Designing a minibinder against an archaeal PRC-barrel protein

A lone tryptophan, the only one in its chain, marks this site on a PRC-barrel domain-containing protein from unclassified Candidatus Bathyarchaeota. All structures and binding outcomes here come from computation, and none has been measured.

Target sequence: MFMRPSELEGKNVIETGGRILGTVSGIEFDLSSWKVTHLKVQLSYDSVESLGYKRPRLGRVEIKVPVDVVKAVSDVITIDKSIKDLRRPT

Starting binder, 87 residues: SSSDRSIDAEIPEPIAELFQEALQRGDFSEEWIRRLEEAVRRMKDPRLRRKWEALIRIFEEAPPSKIRLVLRLSAGGITRLRVVVSQ

Computed backbone of the complex, before any changes:
């Protein structure tokens, strides 16, 4: 991934069904490899319950998405996972 | 894990540029560490400088395999660092 981090911020993340999962809010990387491992995604309001999280009274739910499921980066970020694939285990 | 330690710090502009540069290249090196140390030495805010000096000690003392870095992004670029040290 060779974009400037400021260019990633706030981009919509689109799951395989075409819905907006959320927006990029951060990145996580492993110091030993010095590679970006995850995007931090602040979930859209509708995605919180769809993924099986409790809706908080304040703030937003943030999840991490492995970079190896990112399919494309343009005005939006598309990933190879659906909401069903990402849903919290019961 | 629940036993992980984390430390958050504001990232001033000169250090944000170092992170952006290294992430774009995919190349964190001894030279990057030296440039970080120099940028920290030049900080005018002594409270922030001391916090960044403590962060550099973590980079030097803890095994790299136990360290993850989380960067918060805003429209202005990289704004905060959270260093997570696993047990």
């Amino acid at each position: 991934m060779f974009m400037r981090p400021s260019e990633l911020e706030g981009k919509n993340v689109i799951e395989t069904g075409g819905r907006i999962l959320g927006t990029v809010s951060g990145i996580e990387f492993d110091l030993s490899s010095w590679k970006v491992t995850h995007l931090k995604v602040q979930l859209s309001y509708d995605s919180v319950e769809s993924l099986g999280y409790k809706r908080p009274r304040l703030g937003r739910v943030e999840i991490k998405v492995p970079v190896d499921v990112v399919k494309a980066v343009s005005d939006v970020i598309t990933i190879d996972k659906s909401i069903k694939d990402l849903r919290r285990p019961t | 894990s629940s036993s992980d330690r984390s430390i958050d710090a504001e990232i001033p502009e000169p250090i944000a540029e170092l992170f952006q540069e290294a992430l774009q290249r995919g190349d964190f090196s001894e030279e990057w560490i030296r440039r970080l140390e120099e940028a920290v030495r030049r900080m005018k805010d002594p409270r922030l400088r001391r916090k960044w000096e403590a962060l550099i000690r973590i980079f030097e003392e803890a095994p790299p395999s136990k360290i993850r870095l989380v960067l918060r992004l805003s429209a202005g670029g990289i704004t905060r660092l959270r260093v997570v040290v696993s047990q």

At the start, the binder's second strand pairs with the target's backbone at Ser25, Ile27, Phe29 and Leu31. Its first helix lies against target Pro5, Ile27 and Phe29, and the following loop touches the tryptophan, Trp34. Each trial makes substitutions in the binder and is compared with the working design, the best one so far.

What happens with L23V in the first helix and L69Y in the second strand? Predicted binding is much weaker. Binder Leu23 packs on target Pro5, Ile27 and Phe29, and Leu69 packs and pairs with Phe29, but the variant has no reliable placement. Shortening one side chain while enlarging the other may spoil their shared fit, though neither can be blamed alone.

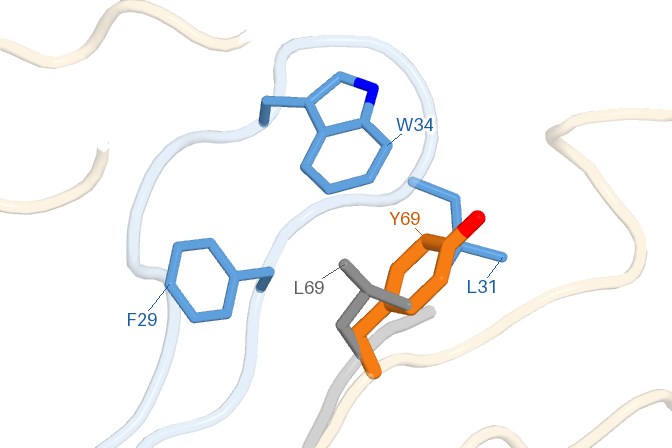
L69Y near target Phe29, Leu31 and Trp34, with the old side chain gray, the new one orange and target residues blue. In every panel, a dashed line is a polar contact in that particular model; the text follows the consensus of the predictions, so the two can differ.

How do F59M in the third helix and A75G in a loop fare? They come out ahead in the prediction, and both enter the working design. Binder Phe59 only grazes target Leu31, whereas the flexible methionine packs against it. Ala75 hardly reaches target Glu9, but Gly75 and neighboring Gly76 make backbone hydrogen bonds to it. Either gain could explain the result.

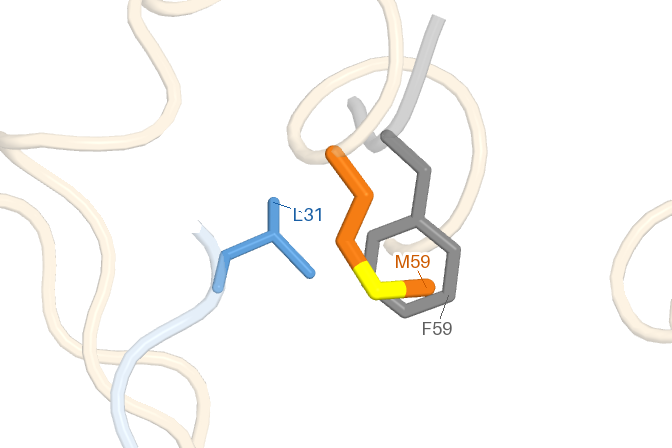
F59M beside target Leu31.

What does L73T do in the second strand? It falls far behind in the prediction. Binder Leu73 pairs with target Ser25 and packs on Pro5, Glu9, Ser25 and Gly26; with threonine, no dependable complex emerges. A short, polar side chain probably covers too little of this surface.

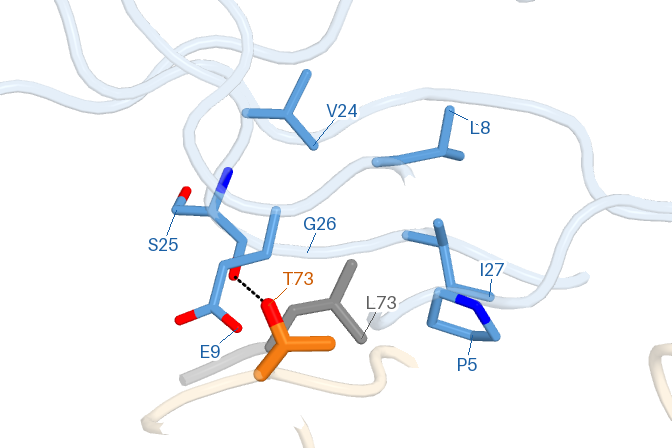
L73T near target Pro5, Glu9, Ser25 and Gly26.

And L71F in the second strand, with G76K in the loop? Predicted binding is weaker. Like leucine, binder Phe71 pairs with target Ile27 and packs on Ile27 and Phe29, but Lys76 gives up the bond to Glu9. Despite new contacts elsewhere, the first helix loses packing on target Pro5 and Phe29 and its salt bridge to Arg4.

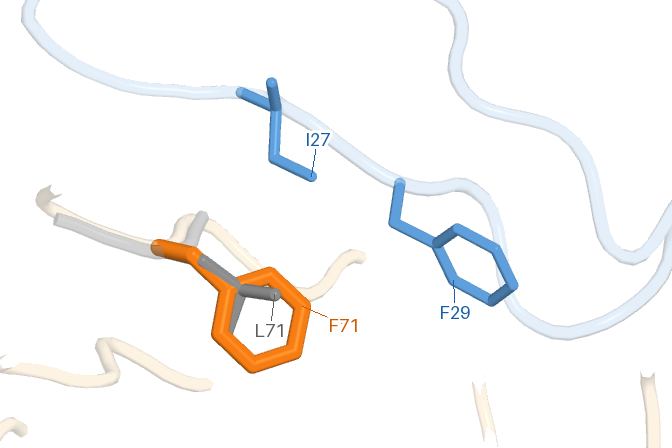
L71F beside target Ile27 and Phe29.

What about L71I with G76A? The pair comes out far behind in the prediction. Binder Ile71 retains leucine's contacts, but neither Ala76 nor Gly75 bonds to target Glu9, and the salt bridge from binder Glu17 to target Arg4 disappears. The loop may need glycine's backbone freedom, although isoleucine could also be responsible.

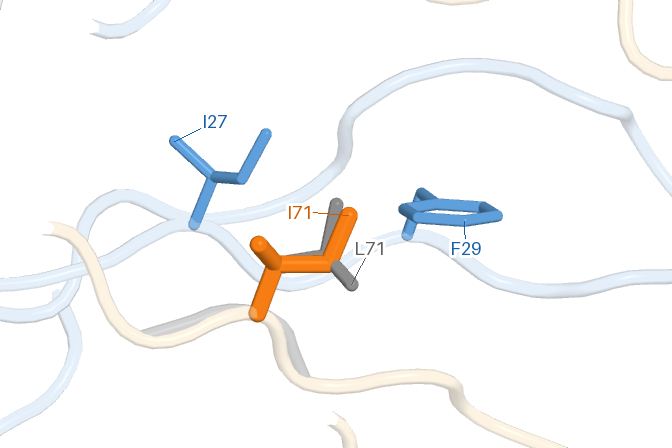
L71I beside target Ile27 and Phe29.

How does L71Y do alone? Predicted binding is much weaker. Tyrosine keeps the contacts with target Ile27 and Phe29, yet binder Glu17, Phe19 and Leu23 lose their holds on target Arg4, Phe29 and Pro5, respectively. Phe71 comes with the same losses, suggesting that a ring here displaces the first helix.

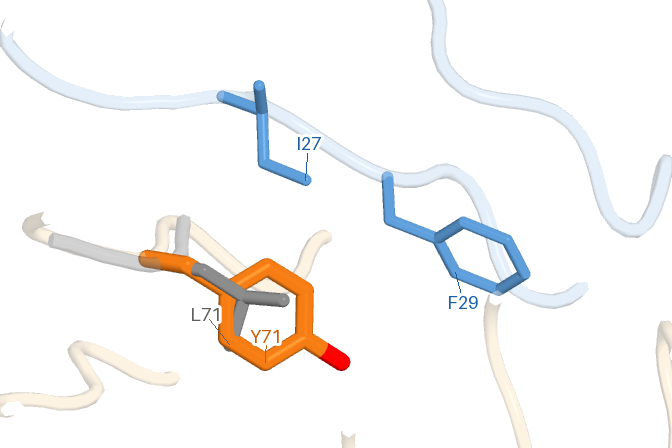
L71Y beside target Ile27 and Phe29.

What follows from combining L23W and L71I? The variant comes out behind in the prediction. Binder Trp23 touches the same target residues as leucine, while Ile71 and Phe19 both lose target Phe29. Tryptophan's bulk or isoleucine's branching could be disturbing the packing there.

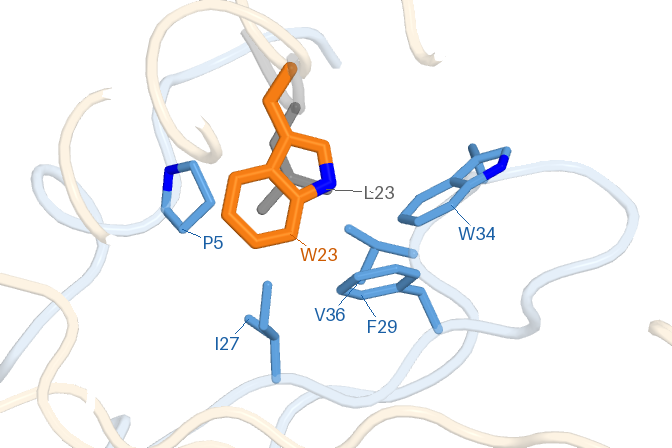
L23W near target Pro5, Ile27 and Phe29.

How does the second strand respond to R72Q and L73E? Predicted binding is far weaker, with no trustworthy arrangement of the chains. Binder Arg72 only brushes target Ser25 and Gly26, so Leu73 has more to lose. Glutamate would replace its nonpolar packing with a negative charge near target Glu9, a plausible but unisolated cause.

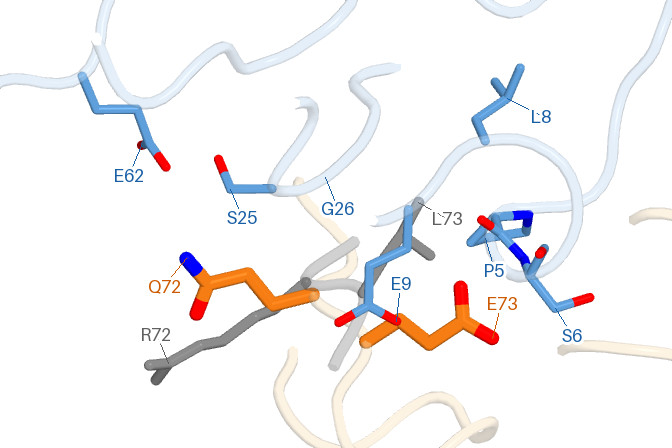
L73E and R72Q near target Pro5, Glu9, Ser25 and Gly26.

What does L23I do by itself? Predicted binding is stronger, and the working design takes it up. Binder Ile23 keeps leucine's packing on target Pro5 and Phe29 but drops Ile27 in this model. The contacts do not explain the gain.

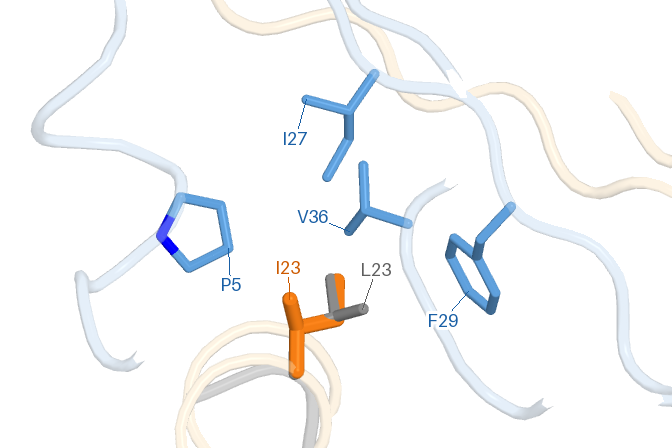
L23I near target Pro5, Ile27 and Phe29.

What comes of Q20E in the first helix together with L73F? They come out ahead in the prediction, and both are carried forward. Binder Glu20 preserves glutamine's hydrogen bonds to target Ser6, adding a salt bridge to Arg4 and packing on Pro5. Phe73 keeps leucine's contacts and spreads onto target Ser6, Val24 and Ile27. Charge pairing and broader coverage may both help, but their shares are unknown.

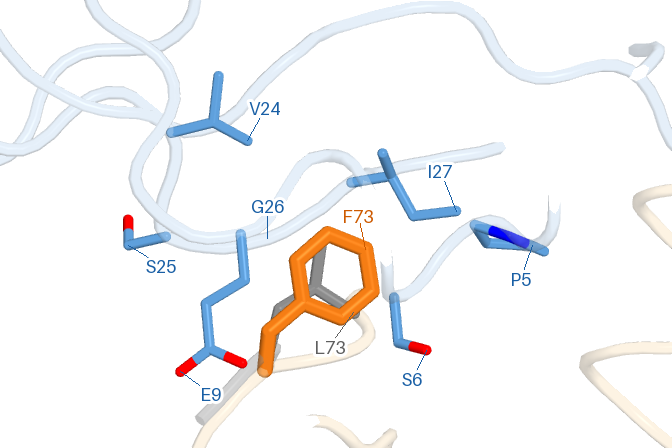
L73F against target Pro5, Ser6, Glu9 and the stretch from Val24 to Ile27.

How do L71F and F73Q fare together? Predicted binding is much weaker. Binder Gln73 gains a hydrogen bond to the backbone of target Pro5 but loses packing on Ser6, Val24, Ser25 and Ile27. Phe71 and Phe19 both lose target Phe29. New polar bonds apparently cannot offset the packing lost with this pair.

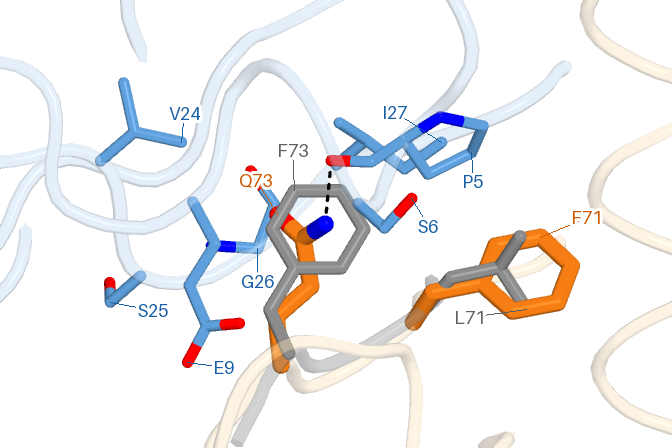
F73Q and L71F near target Pro5, Glu9, Ser25 and Ile27.

What is the effect of P64A, in a binder loop? The prediction is about level, so proline stays. Alanine packs on target Leu31 and Ser32 just as proline does, suggesting that this contact does not need the ring.

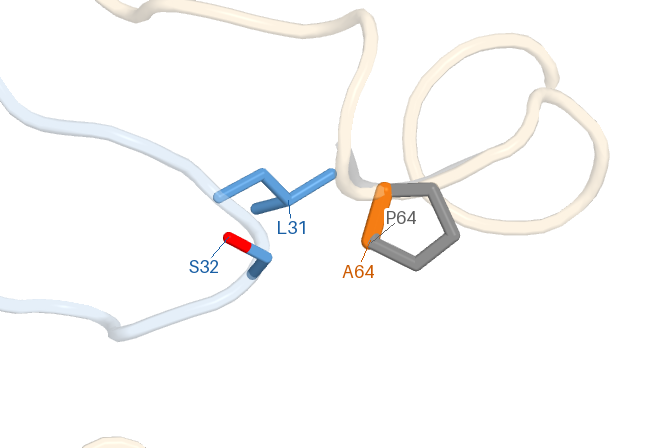
P64A beside target Leu31 and Ser32.

And L69V on its own? Predicted binding is essentially unchanged, and leucine remains. Binder Val69 still pairs and packs with target Phe29, trading a contact with Trp34 for one with Leu31. Either aliphatic side chain seems to fit.

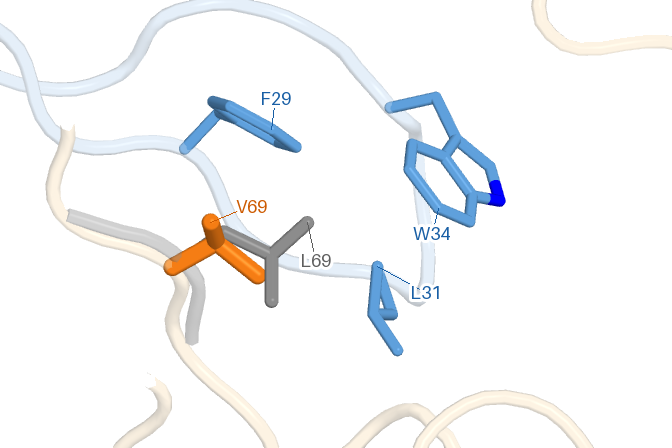
L69V near target Phe29, Leu31 and Trp34.

What does D27M do in the loop after the first helix? It makes little difference to the prediction and is not kept. Neither aspartate nor methionine touches the target steadily in this comparison, so the added nonpolar surface probably has nothing to cover.

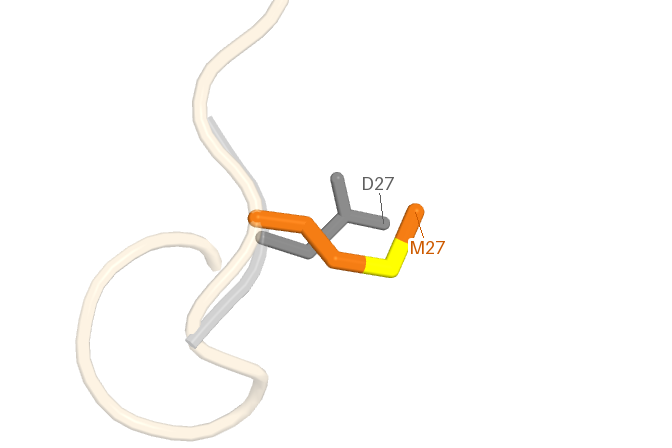
D27M, with no target residue close enough to be drawn.

What about S29I in the second helix? Predicted binding is stronger, and isoleucine joins the working design. Binder Ser29 has no lasting target contact, whereas Ile29 packs on target Leu31 and Trp34, and binder Asp27 now meets Trp34 too. Covering these hydrophobic residues apparently outweighs some packing lost on target Ile27 and Phe29.

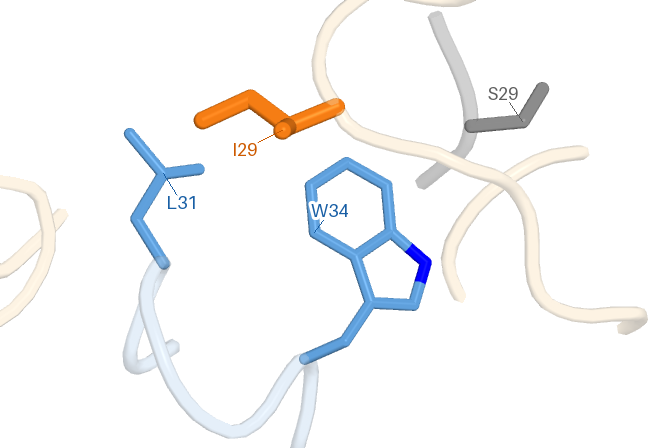
S29I beside target Leu31 and Trp34.

How do R68K and L71E affect the second strand? They fall far behind in the prediction, leaving no credible bound position. Binder Arg68 forms a salt bridge with target Glu28, which lysine could in principle preserve. Replacing Leu71 puts a charge against nonpolar target Ile27, the likelier problem, though the two are not separated.

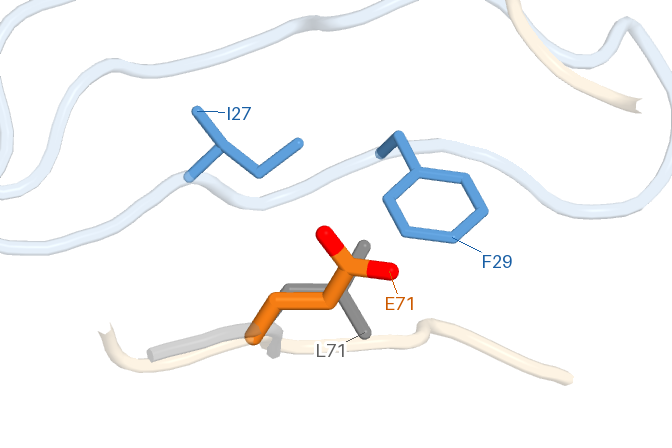
L71E near target Ile27 and Phe29.

What happens with E17D in the first helix? Predicted binding is about the same, and glutamate is retained. The shorter aspartate loses the salt bridge to target Arg4. That bridge seems dispensable here, perhaps because binder Glu20 also pairs with Arg4.

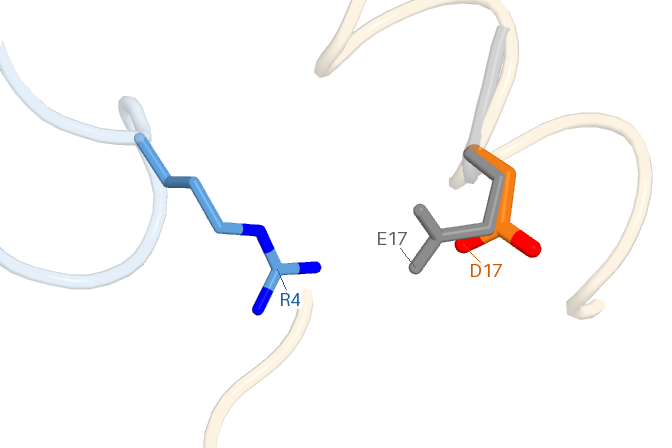
E17D near target Arg4.

The best design overall carries Q20E, L23I, S29I, F59M, L73F and A75G. It comes out far ahead of the start in the prediction, with a confidently modelled interface.

Final sequence: SSSDRSIDAEIPEPIAELFEEAIQRGDFIEEWIRRLEEAVRRMKDPRLRRKWEALIRIMEEAPPSKIRLVLRFSGGGITRLRVVVSQ

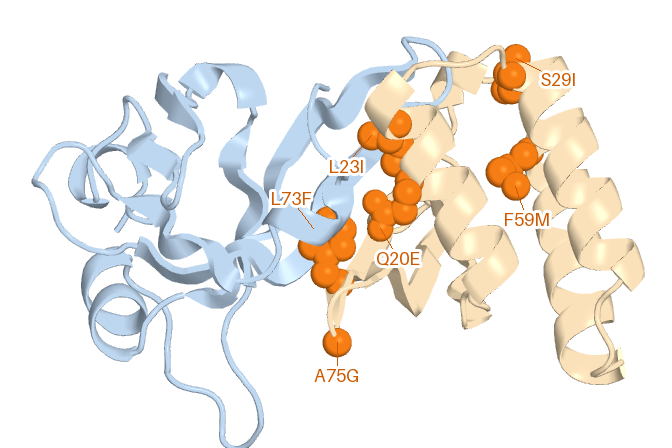
The final complex, with the target pale blue, the binder pale orange and side chains that differ from the start as orange spheres.

The predictions favor a binder strand that pairs with target Ser25, Ile27 and Phe29 and covers them with well-fitted nonpolar side chains. Binder position 71 does best as leucine, position 69 accepts leucine or valine, and position 73 suits a large hydrophobe, with phenylalanine in the best design. Around that strand, they favor isoleucine at binder position 23 against target Pro5 and Phe29, and at position 29 against Leu31 and Trp34. Methionine at 59 on target Leu31, glutamate at 20 beside target Arg4 and Ser6, and glycines at 75 and 76 by target Glu9 also belong to the favored design, though none is tested alone.

The clearest things to avoid are tyrosine at binder position 71 and threonine at 73. Every variant that replaces Leu71, makes position 73 polar or removes Gly76 comes out behind in the prediction, although most carry a second substitution. Binder positions 17, 27 and 64 tolerate the replacements tried, with no predicted gain.